Designing a minibinder against the glucose-specific EIIA component

The surface covered by the binder combined a hydrophobic patch of methionine, valine, phenylalanine and leucine with histidines and a rim of polar and charged side chains. It belonged to the glucose-specific EIIA component of the PTS system from Chromobacteriaceae, and the binder was a helical protein of 75 residues. All structures and outcomes described here came from computation, and none from experiment.

Target sequence: MSSITLVAPFSGSVVALANVPDPVFSGLMMGDGLGLNPTSNTLIAPCDGTITQVARTGHALTLTAANGAEVLMHIGIDTVKLNGQGFKPLVRQGQQVKKGDKLIDVDFAGIKGKVPSLTSVVVIANSDEYTLSAKATGSLSAGQSAFMTVTSR

Starting binder sequence: MKKKKKKKRLLSILKKLEEVTKDKETFYDYVIIAIGIFFDADDEEVEEELKKLPGDSSKEYVKLEDLIKVVDHLV

Computed backbone of the complex, before any changes:
């Protein structure tokens, strides 16, 4: 049994996954996790791991943690429709990263009003193999605040 | 095997996605993400497999039955 504590990948305020305005995420279809309303502009690695997927449009990214947890980070809602506008990936598939490394620069000011929500999510795609605990609440600082603990069963 | 469990979960996700997504573009986004996660495939690899199917597999026209064929081929 191994446990990893994720740090906040953005500064911002926590949103319970059930309250994310997208039924794909709020219905746990892509895994269990936690949402975040961002107040910073750079997505950072919430843990050490390997980048396993970078969406072509830069709005989503997956990272495989050392304990095998598949961490999906999806920035905003319907942001695929921006066709890459406002997103600058800083990493590529296969890249090893450490907690706090910069992953994607986001122009939230430029995309606000073009999508229904900037609410972002961090979900564990294989969460049925893990216990998620210590989900954060309130306001968080990127790279400093504990976000969620992911423990292999 | 681990791959067979991943395929079953992926097929379940794909069926539910078609029911809940509001349009084909968001459906395609989540499909590409899900396939990439479960089979360690990037967007280009998934799109190449979709092109092998008969008919129009673009995001405006792709159907669940076509995606099931792609998943079956990848396993």
């Amino acid at each position: 049994m191994s446990s990893i504590t994720l740090v906040a990948p953005f500064s911002g305020s926590v949103v319970a996954l059930a309250n994310v305005p997208d039924p794909v995420f709020s219905g746990l279809m892509m895994g269990d996790g936690l949402g975040l309303n961002p107040t910073s502009n750079t997505l950072i690695a919430p843990c050490d791991g390997t980048i396993t997927q970078v969406a072509r449009t830069g709005h989503a990214l997956t990272l495989t943690a050392a304990n095998g947890a598949e961490v999906l980070m999806h920035i905003g809602i319907d942001t695929v429709k921006l066709n890459g506008q406002g997103f600058k990936p800083l990493v590529r598939q296969g890249q090893q990263v450490k907690k706090g490394d910069k992953l994607i620069d986001v122009d939230f000011a430029g995309i606000k009003g073009k999508v229904p929500s900037l609410t972002s999510v961090v979900v564990i795609a294989n969460s049925d193999e893990y216990t998620l605990s210590a989900k954060a609440t309130g306001s968080l600082s990127a790279g400093q605040s504990a976000f969620m603990t992911v423990t292999s069963r | 095997m681990k791959k067979k469990k991943k395929k079953k979960r992926l097929l379940s996700i794909l069926k539910k996605l078609e029911e809940v997504t509001k349009d084909k573009e968001t459906f395609y986004d989540y499909v590409i993400i899900a396939i990439g996660i479960f089979f360690d495939a990037d967007d280009e690899e998934v799109e190449e497999e979709l092109k092998k199917l008969p008919g129009d597999s673009s995001k405006e026209y792709v159907k669940l039955e076509d995606l099931i064929k792609v998943v079956d081929h990848l396993v």

At the outset, the binder's first helix lay against the target's V24 and M29, its second ran past the target's H59, H74 and L72, and its third reached the target's R56. Each trial made one or more replacements in the binder and was compared with the parent, meaning the best design up to that point.

Trial 1 made E25F's and I33F's positions aromatic together, as E25->F/I33->F in the second helix. E25 had rested against the target's K81, and I33 against the target's M30 and L72. The modelled interface deteriorated sharply, leaving no reliable placement for the binder. A rigid ring may have been too bulky at position 33, although the lost negative charge near K81 could also have mattered.

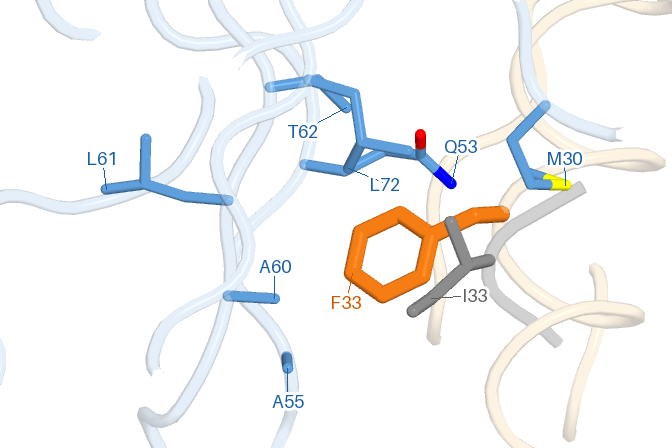
I33->F beside the target's M30, A60, T62 and L72, with the old side chain in gray, the new one in orange and target residues in blue. The close-ups each come from a single predicted structure, whose polar contacts are dashed; the text goes by what most predictions agree on, which may be fewer bonds.

Trial 2 was D43->V, in the third helix, where the aspartate had touched the target's R56 and hydrogen-bonded to its backbone. The modelled interface improved, and this design became the parent. Valine packed against the target's Q53, while the binder's E47 added packing against R56. A compact, nonpolar side chain probably suited this spot because it could be covered without the cost of stripping water from a charge.

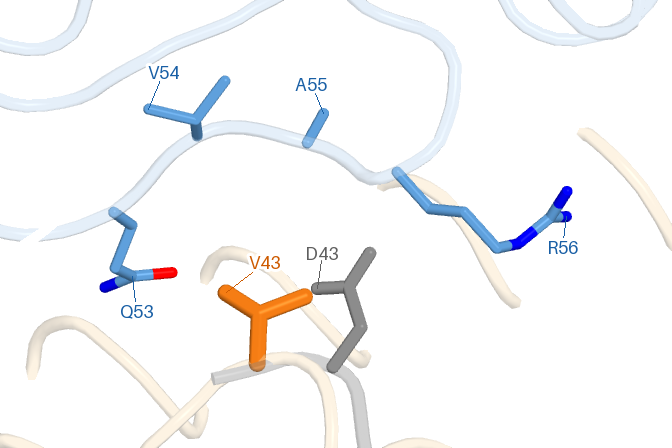
D43->V with the target's Q53, V54, A55 and R56.

Trial 3 combined R9->K/V43->I. In the first helix, R9 had formed a salt bridge with the target's D128, and V43 had leaned on the target's Q53. The modelled interface was essentially unchanged, so the parent stayed. Both new residues kept those contacts, as might be expected of such similar side chains, though the binder's I37 left the target's L72.

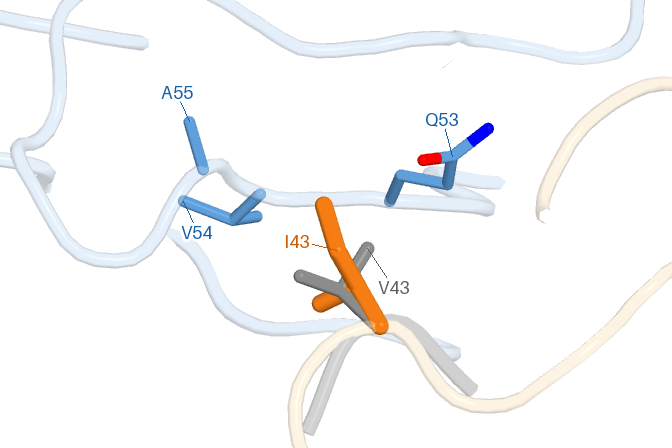
V43->I next to the target's Q53, V54 and A55.

Trial 4 paired G36->A/V43->T, both at the target's Q53, which G36 had hydrogen-bonded through its backbone and V43 had packed against. The modelled interface held level, and neither replacement was kept. Alanine added packing on Q53, and threonine retained valine's contact while hydrogen-bonding to the backbone of the target's V54. The loss of the binder's R9 salt bridge may have offset these gains.

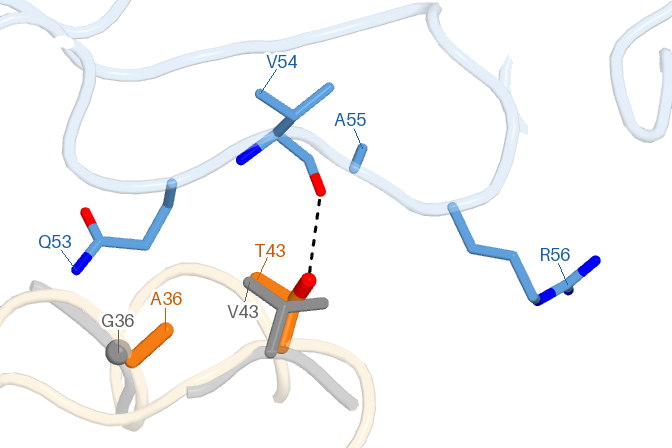
V43->T and G36->A around the target's Q53, V54 and R56.

Trial 5 introduced Y30->M/I32->V in the second helix. Y30 had hydrogen-bonded to the target's D22 and packed on its V24 and F25, whereas I32 had no persistent contact. The modelled interface deteriorated. Methionine still reached the hydrophobic patch but offered no hydrogen bond to D22, valine only brushed the target's Q53, and the binder's I33 and I37 lost some packing. The missing tyrosine was a plausible cause, though it was not tested alone.

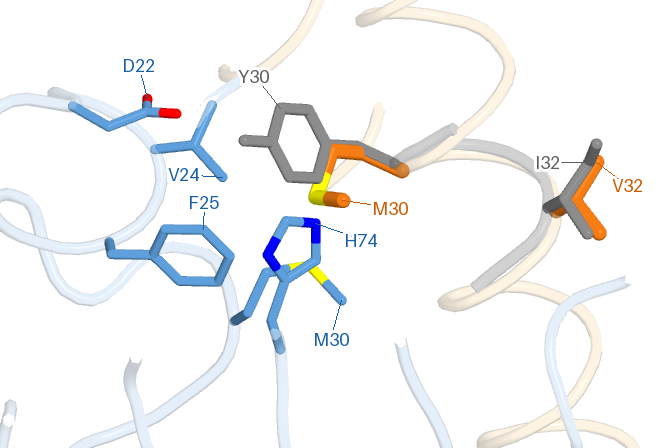
Y30->M and I32->V with the target's D22, V24, F25 and M30.

Trial 6 brought together D23->Q/G36->A/E44->D. From a loop, D23 had made a salt bridge with the target's K81; G36 had its backbone bond to the target's Q53, and E44 had no regular partner. This time the modelled interface improved, and all three were carried forward. Alanine packed on Q53, while Q23 and D44 made only glancing contacts.

Elsewhere, the binder's T26 gained a hydrogen bond to the target's D78, and the first helix rearranged its contacts: K5 took over the target's D128 from R9, which bonded to the backbone of the target's M29. No single replacement could be credited, particularly as alanine 36 had already appeared in a neutral pair.

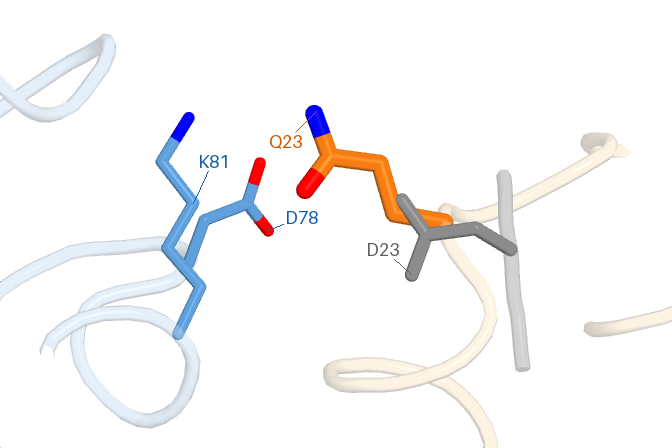
D23->Q near the target's D78 and K81.

Trial 7 tested T26->I, early in the second helix, where threonine had both touched and hydrogen-bonded to the target's D78. The modelled interface deteriorated severely, and no dependable pose remained. Isoleucine shares threonine's branching but is larger and has no hydroxyl, so it probably pressed a greasy group against a carboxylate that needed a polar partner.

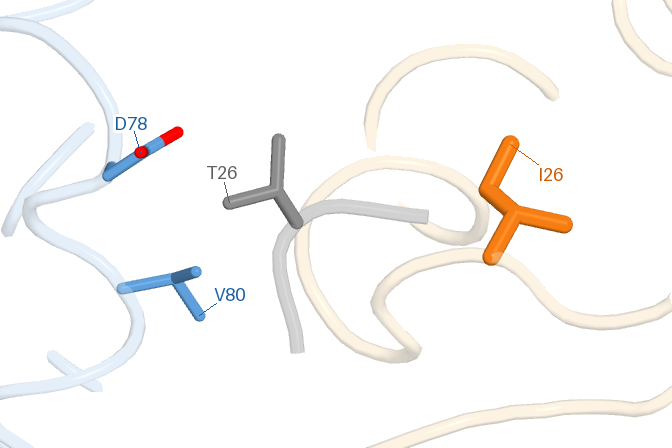
T26->I overlaid on the parent's pose, with the target's D78 and V80.

Trial 8 was K22->R/A36->K. The binder's loop residue K22 had formed salt bridges with the target's D22 and D78, and A36 had sat against the target's Q53. A large deterioration of the modelled interface followed, with the binder's position left uncertain. Arginine preserved the charge at 22, which made crowding by the long lysine at 36 the likelier explanation, though the pair did not separate them.

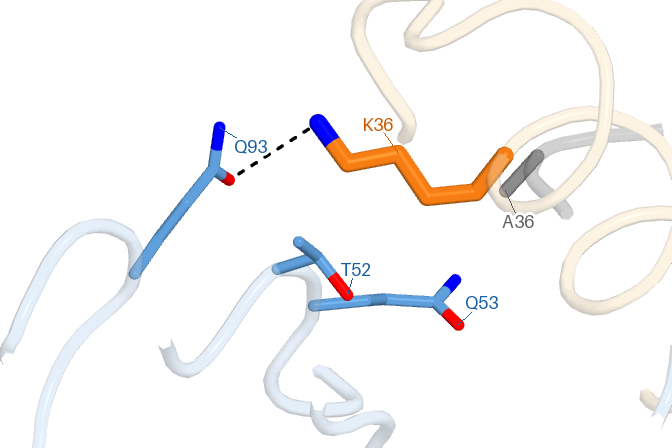
A36->K with the target's T52, Q53 and Q93.

Trial 9 added a hydroxyl through F38->Y, at a second-helix position that had only grazed the target's M29. The modelled interface deteriorated greatly. Tyrosine found no lasting contact with the target. The binder's L17 and V20 regained packing on M29, but its K5 lost the salt bridge and its R9 lost backbone hydrogen bonds to the target's M29 and A125. The hydroxyl may have disturbed packing within the binder and so shifted the first helix.

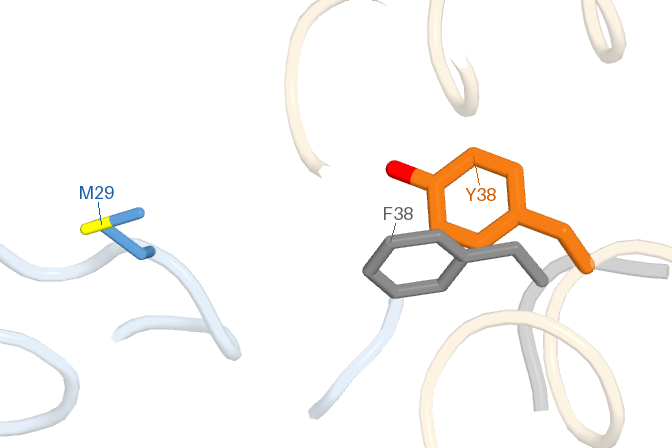
F38->Y and the target's M29.

Trial 10 made V43->Q, where valine had packed on the target's Q53 and bonded to it through the backbone. The modelled interface deteriorated, and valine stayed. Glutamine kept the packing without that hydrogen bond, and the binder's K5 and R9 also lost polar contacts. Taken with aspartate, isoleucine and threonine, this suggested a preference at 43 for side chains that branch right next to the backbone.

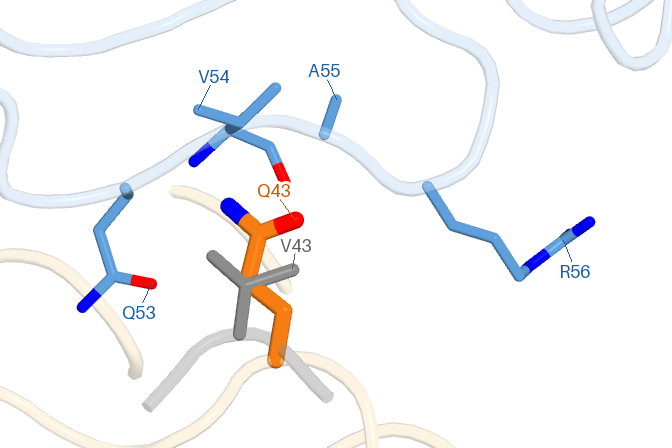
V43->Q beside the target's Q53, V54 and R56.

Trial 11 joined I13->L/A41->V. In the first helix, I13 had packed on the target's M29 and M30, while the backbone of loop residue A41 had hydrogen-bonded to the target's Q53. The modelled interface improved, giving a new parent with both replacements. Leucine packed on M30 alone, valine kept the backbone bond, and the binder's R9 lost its bond to M29. These contacts did not explain the gain.

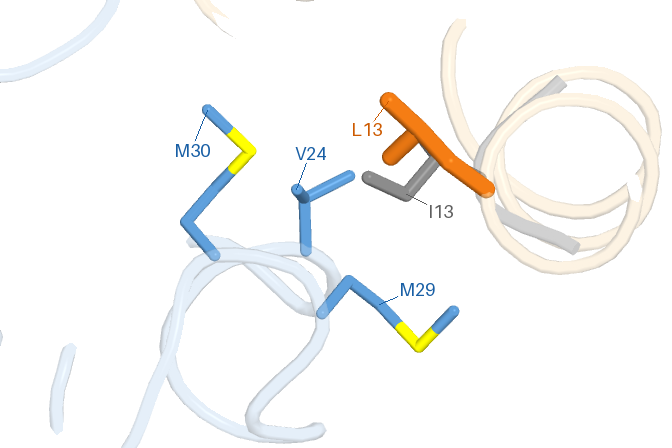
I13->L with the target's V24, M29 and M30.

Trial 12 tried K5->A/D29->M. The binder's K5 had paired with the target's D128, and its D29 had hydrogen-bonded to the target's H59 and H74 while touching V80. The modelled interface deteriorated drastically, with no credible pose. Earlier designs had managed without the K5 salt bridge, so suspicion fell mainly on position 29, where methionine could not reproduce a carboxylate's bonds to the histidines.

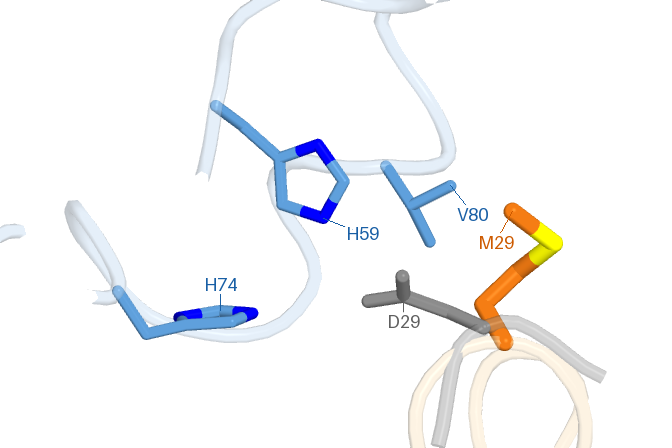
The binder's D29->M with the target's H59, H74 and V80.

Trial 13 comprised R9->W/E25->W/D42->S. R9 had hydrogen-bonded to the backbone of the target's A125, E25 had lightly touched the target's V80 and K81, and loop residue D42 had hydrogen-bonded to the target's Q93. The deterioration of the modelled interface was large, and the binder could not be placed with confidence. Bulky rings may have fitted the polar rim poorly, but the blame could not be divided among the three.

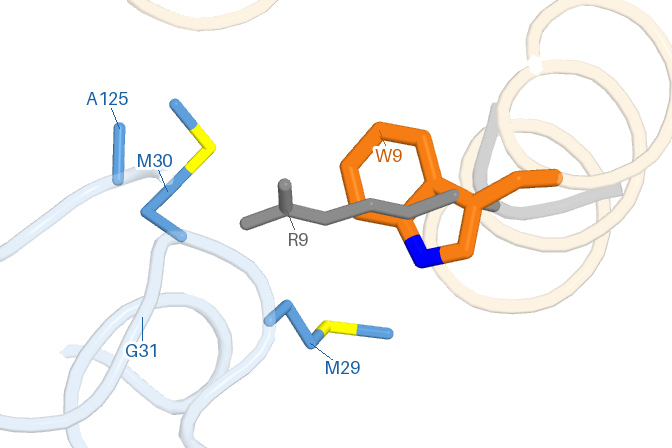
R9->W near the target's M29, M30, G31 and A125.

Trial 14 was A36->E, replacing the methyl group that lay against the target's Q53. The modelled interface deteriorated steeply and no longer had a trustworthy pose. Here position 36 changed alone, and since the oppositely charged lysine had accompanied a similar result, limited room seemed a better explanation than the sign of the charge.

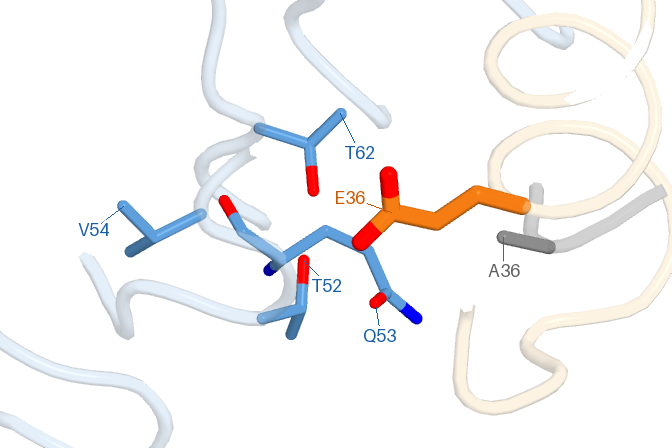
A36->E overlaid on the parent's pose, with the target's T52, Q53, V54 and T62.

Trial 15 combined K16->F/Y30->R/A36->H. K16 had packed on the target's P23 and M29, Y30 had bonded to the target's D22 amid V24, F25 and H74, and A36 had touched the target's Q53. Again the modelled interface deteriorated heavily, without a convincing pose. Arginine put a charge by the hydrophobic patch and histidine added bulk at 36. Either might have sufficed, and the effect of phenylalanine remained unknown.

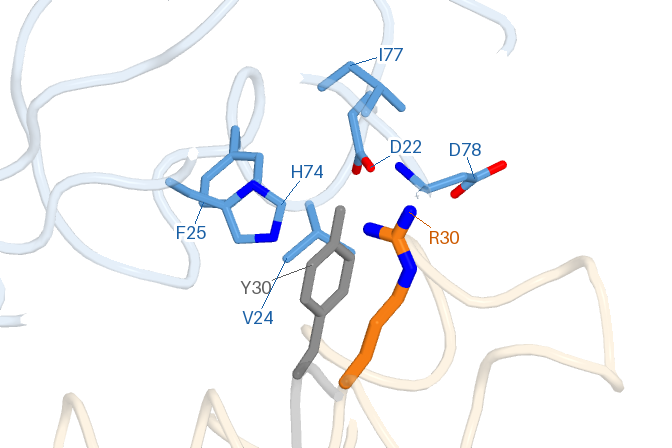
Y30->R overlaid on the parent's pose, with the target's D22, V24, F25 and H74.

Trial 16 made A36->T/E47->D. Alanine had packed on the target's Q53, and E47, in the third helix, had formed a salt bridge with the target's R56. The modelled interface deteriorated, so the parent was retained. Both contacts survived, but the first helix exchanged partners, with L13 leaving the target's M30 and K16 leaving its M29. Threonine's extra bulk or aspartate's shorter reach may have nudged the binder.

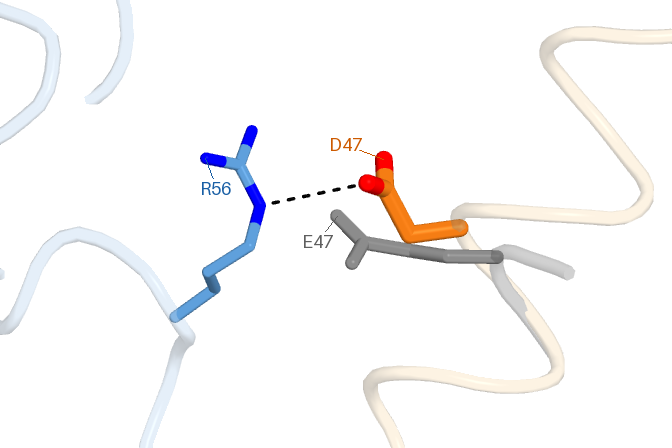
E47->D and the target's R56.

Trial 17 introduced V31->A/K51->R, in the second and third helices, where neither residue had kept contact with the target. The modelled interface improved greatly, and both were adopted. The new residues had no steady contacts either. However, the binder's K6 and R9 gained salt bridges with the target's E129 and D128, and its V20 packed on the target's M29, while its L13 and A34 left the target's M30. An indirect effect on how the binder's helices settled was possible, but the contacts did not establish the cause.

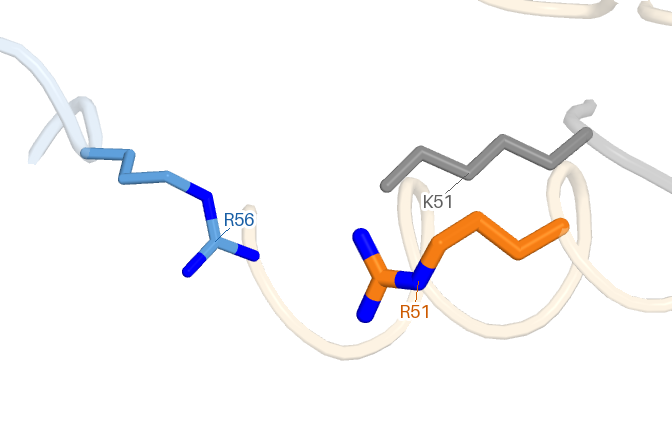
K51->R with the target's R56.

Trial 18 paired I33->L/P54->A. I33 had packed on the target's M30 and L72, and P54 lay in a loop without a regular target partner. The modelled interface stayed about the same, and the parent remained. Leucine made only light contacts with the target's M30, A60, L72 and H74, and alanine 54 made no lasting ones. The binder's A34 returned to the target's M30, perhaps compensating for the looser fit.

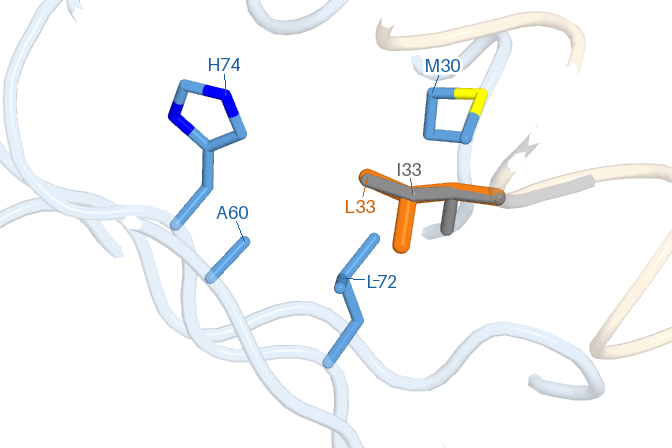
I33->L among the target's M30, A60, L72 and H74.

The best design overall was therefore the one from trial 17, carrying I13->L/D23->Q/V31->A/G36->A/A41->V/D43->V/E44->D/K51->R. Its modelled interface was confidently predicted and much improved over the start.

Final binder sequence: MKKKKKKKRLLSLLKKLEEVTKQKETFYDYAIIAIAIFFDVDVDEVEEELRKLPGDSSKEYVKLEDLIKVVDHLV

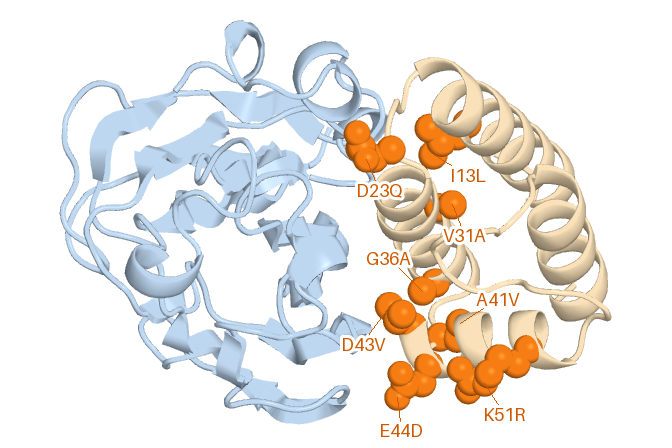
The whole final complex, with the target in pale blue, the binder in pale orange and the side chains that differ from the start as orange spheres.

For this target, the predictions favored a second helix with well-matched polar groups: threonine at 26 for the target's D78 and, judging from combined replacements, aspartate at 29 for the target's H59 and H74, and tyrosine at 30 to reach the target's D22 while covering its V24 and F25. They favored aliphatic packing at binder position 33 against the target's M30 and L72, and at 13, 17 and 20 around the target's M29. Beside the target's Q53, they favored a very small residue at 36 and a compact, branched one such as valine at 43. At the rim, the best model placed the binder's K6 and R9 opposite the target's E129 and D128, and its E47 opposite the target's R56.

The predictions argued against long side chains at binder position 36, isoleucine at 26, tyrosine at 38, aspartate or glutamine at 43 and, less certainly, aromatic rings at 9, 25 and 33. They also favored alanine 31 with arginine 51, a reminder that positions away from direct contact deserved attention too.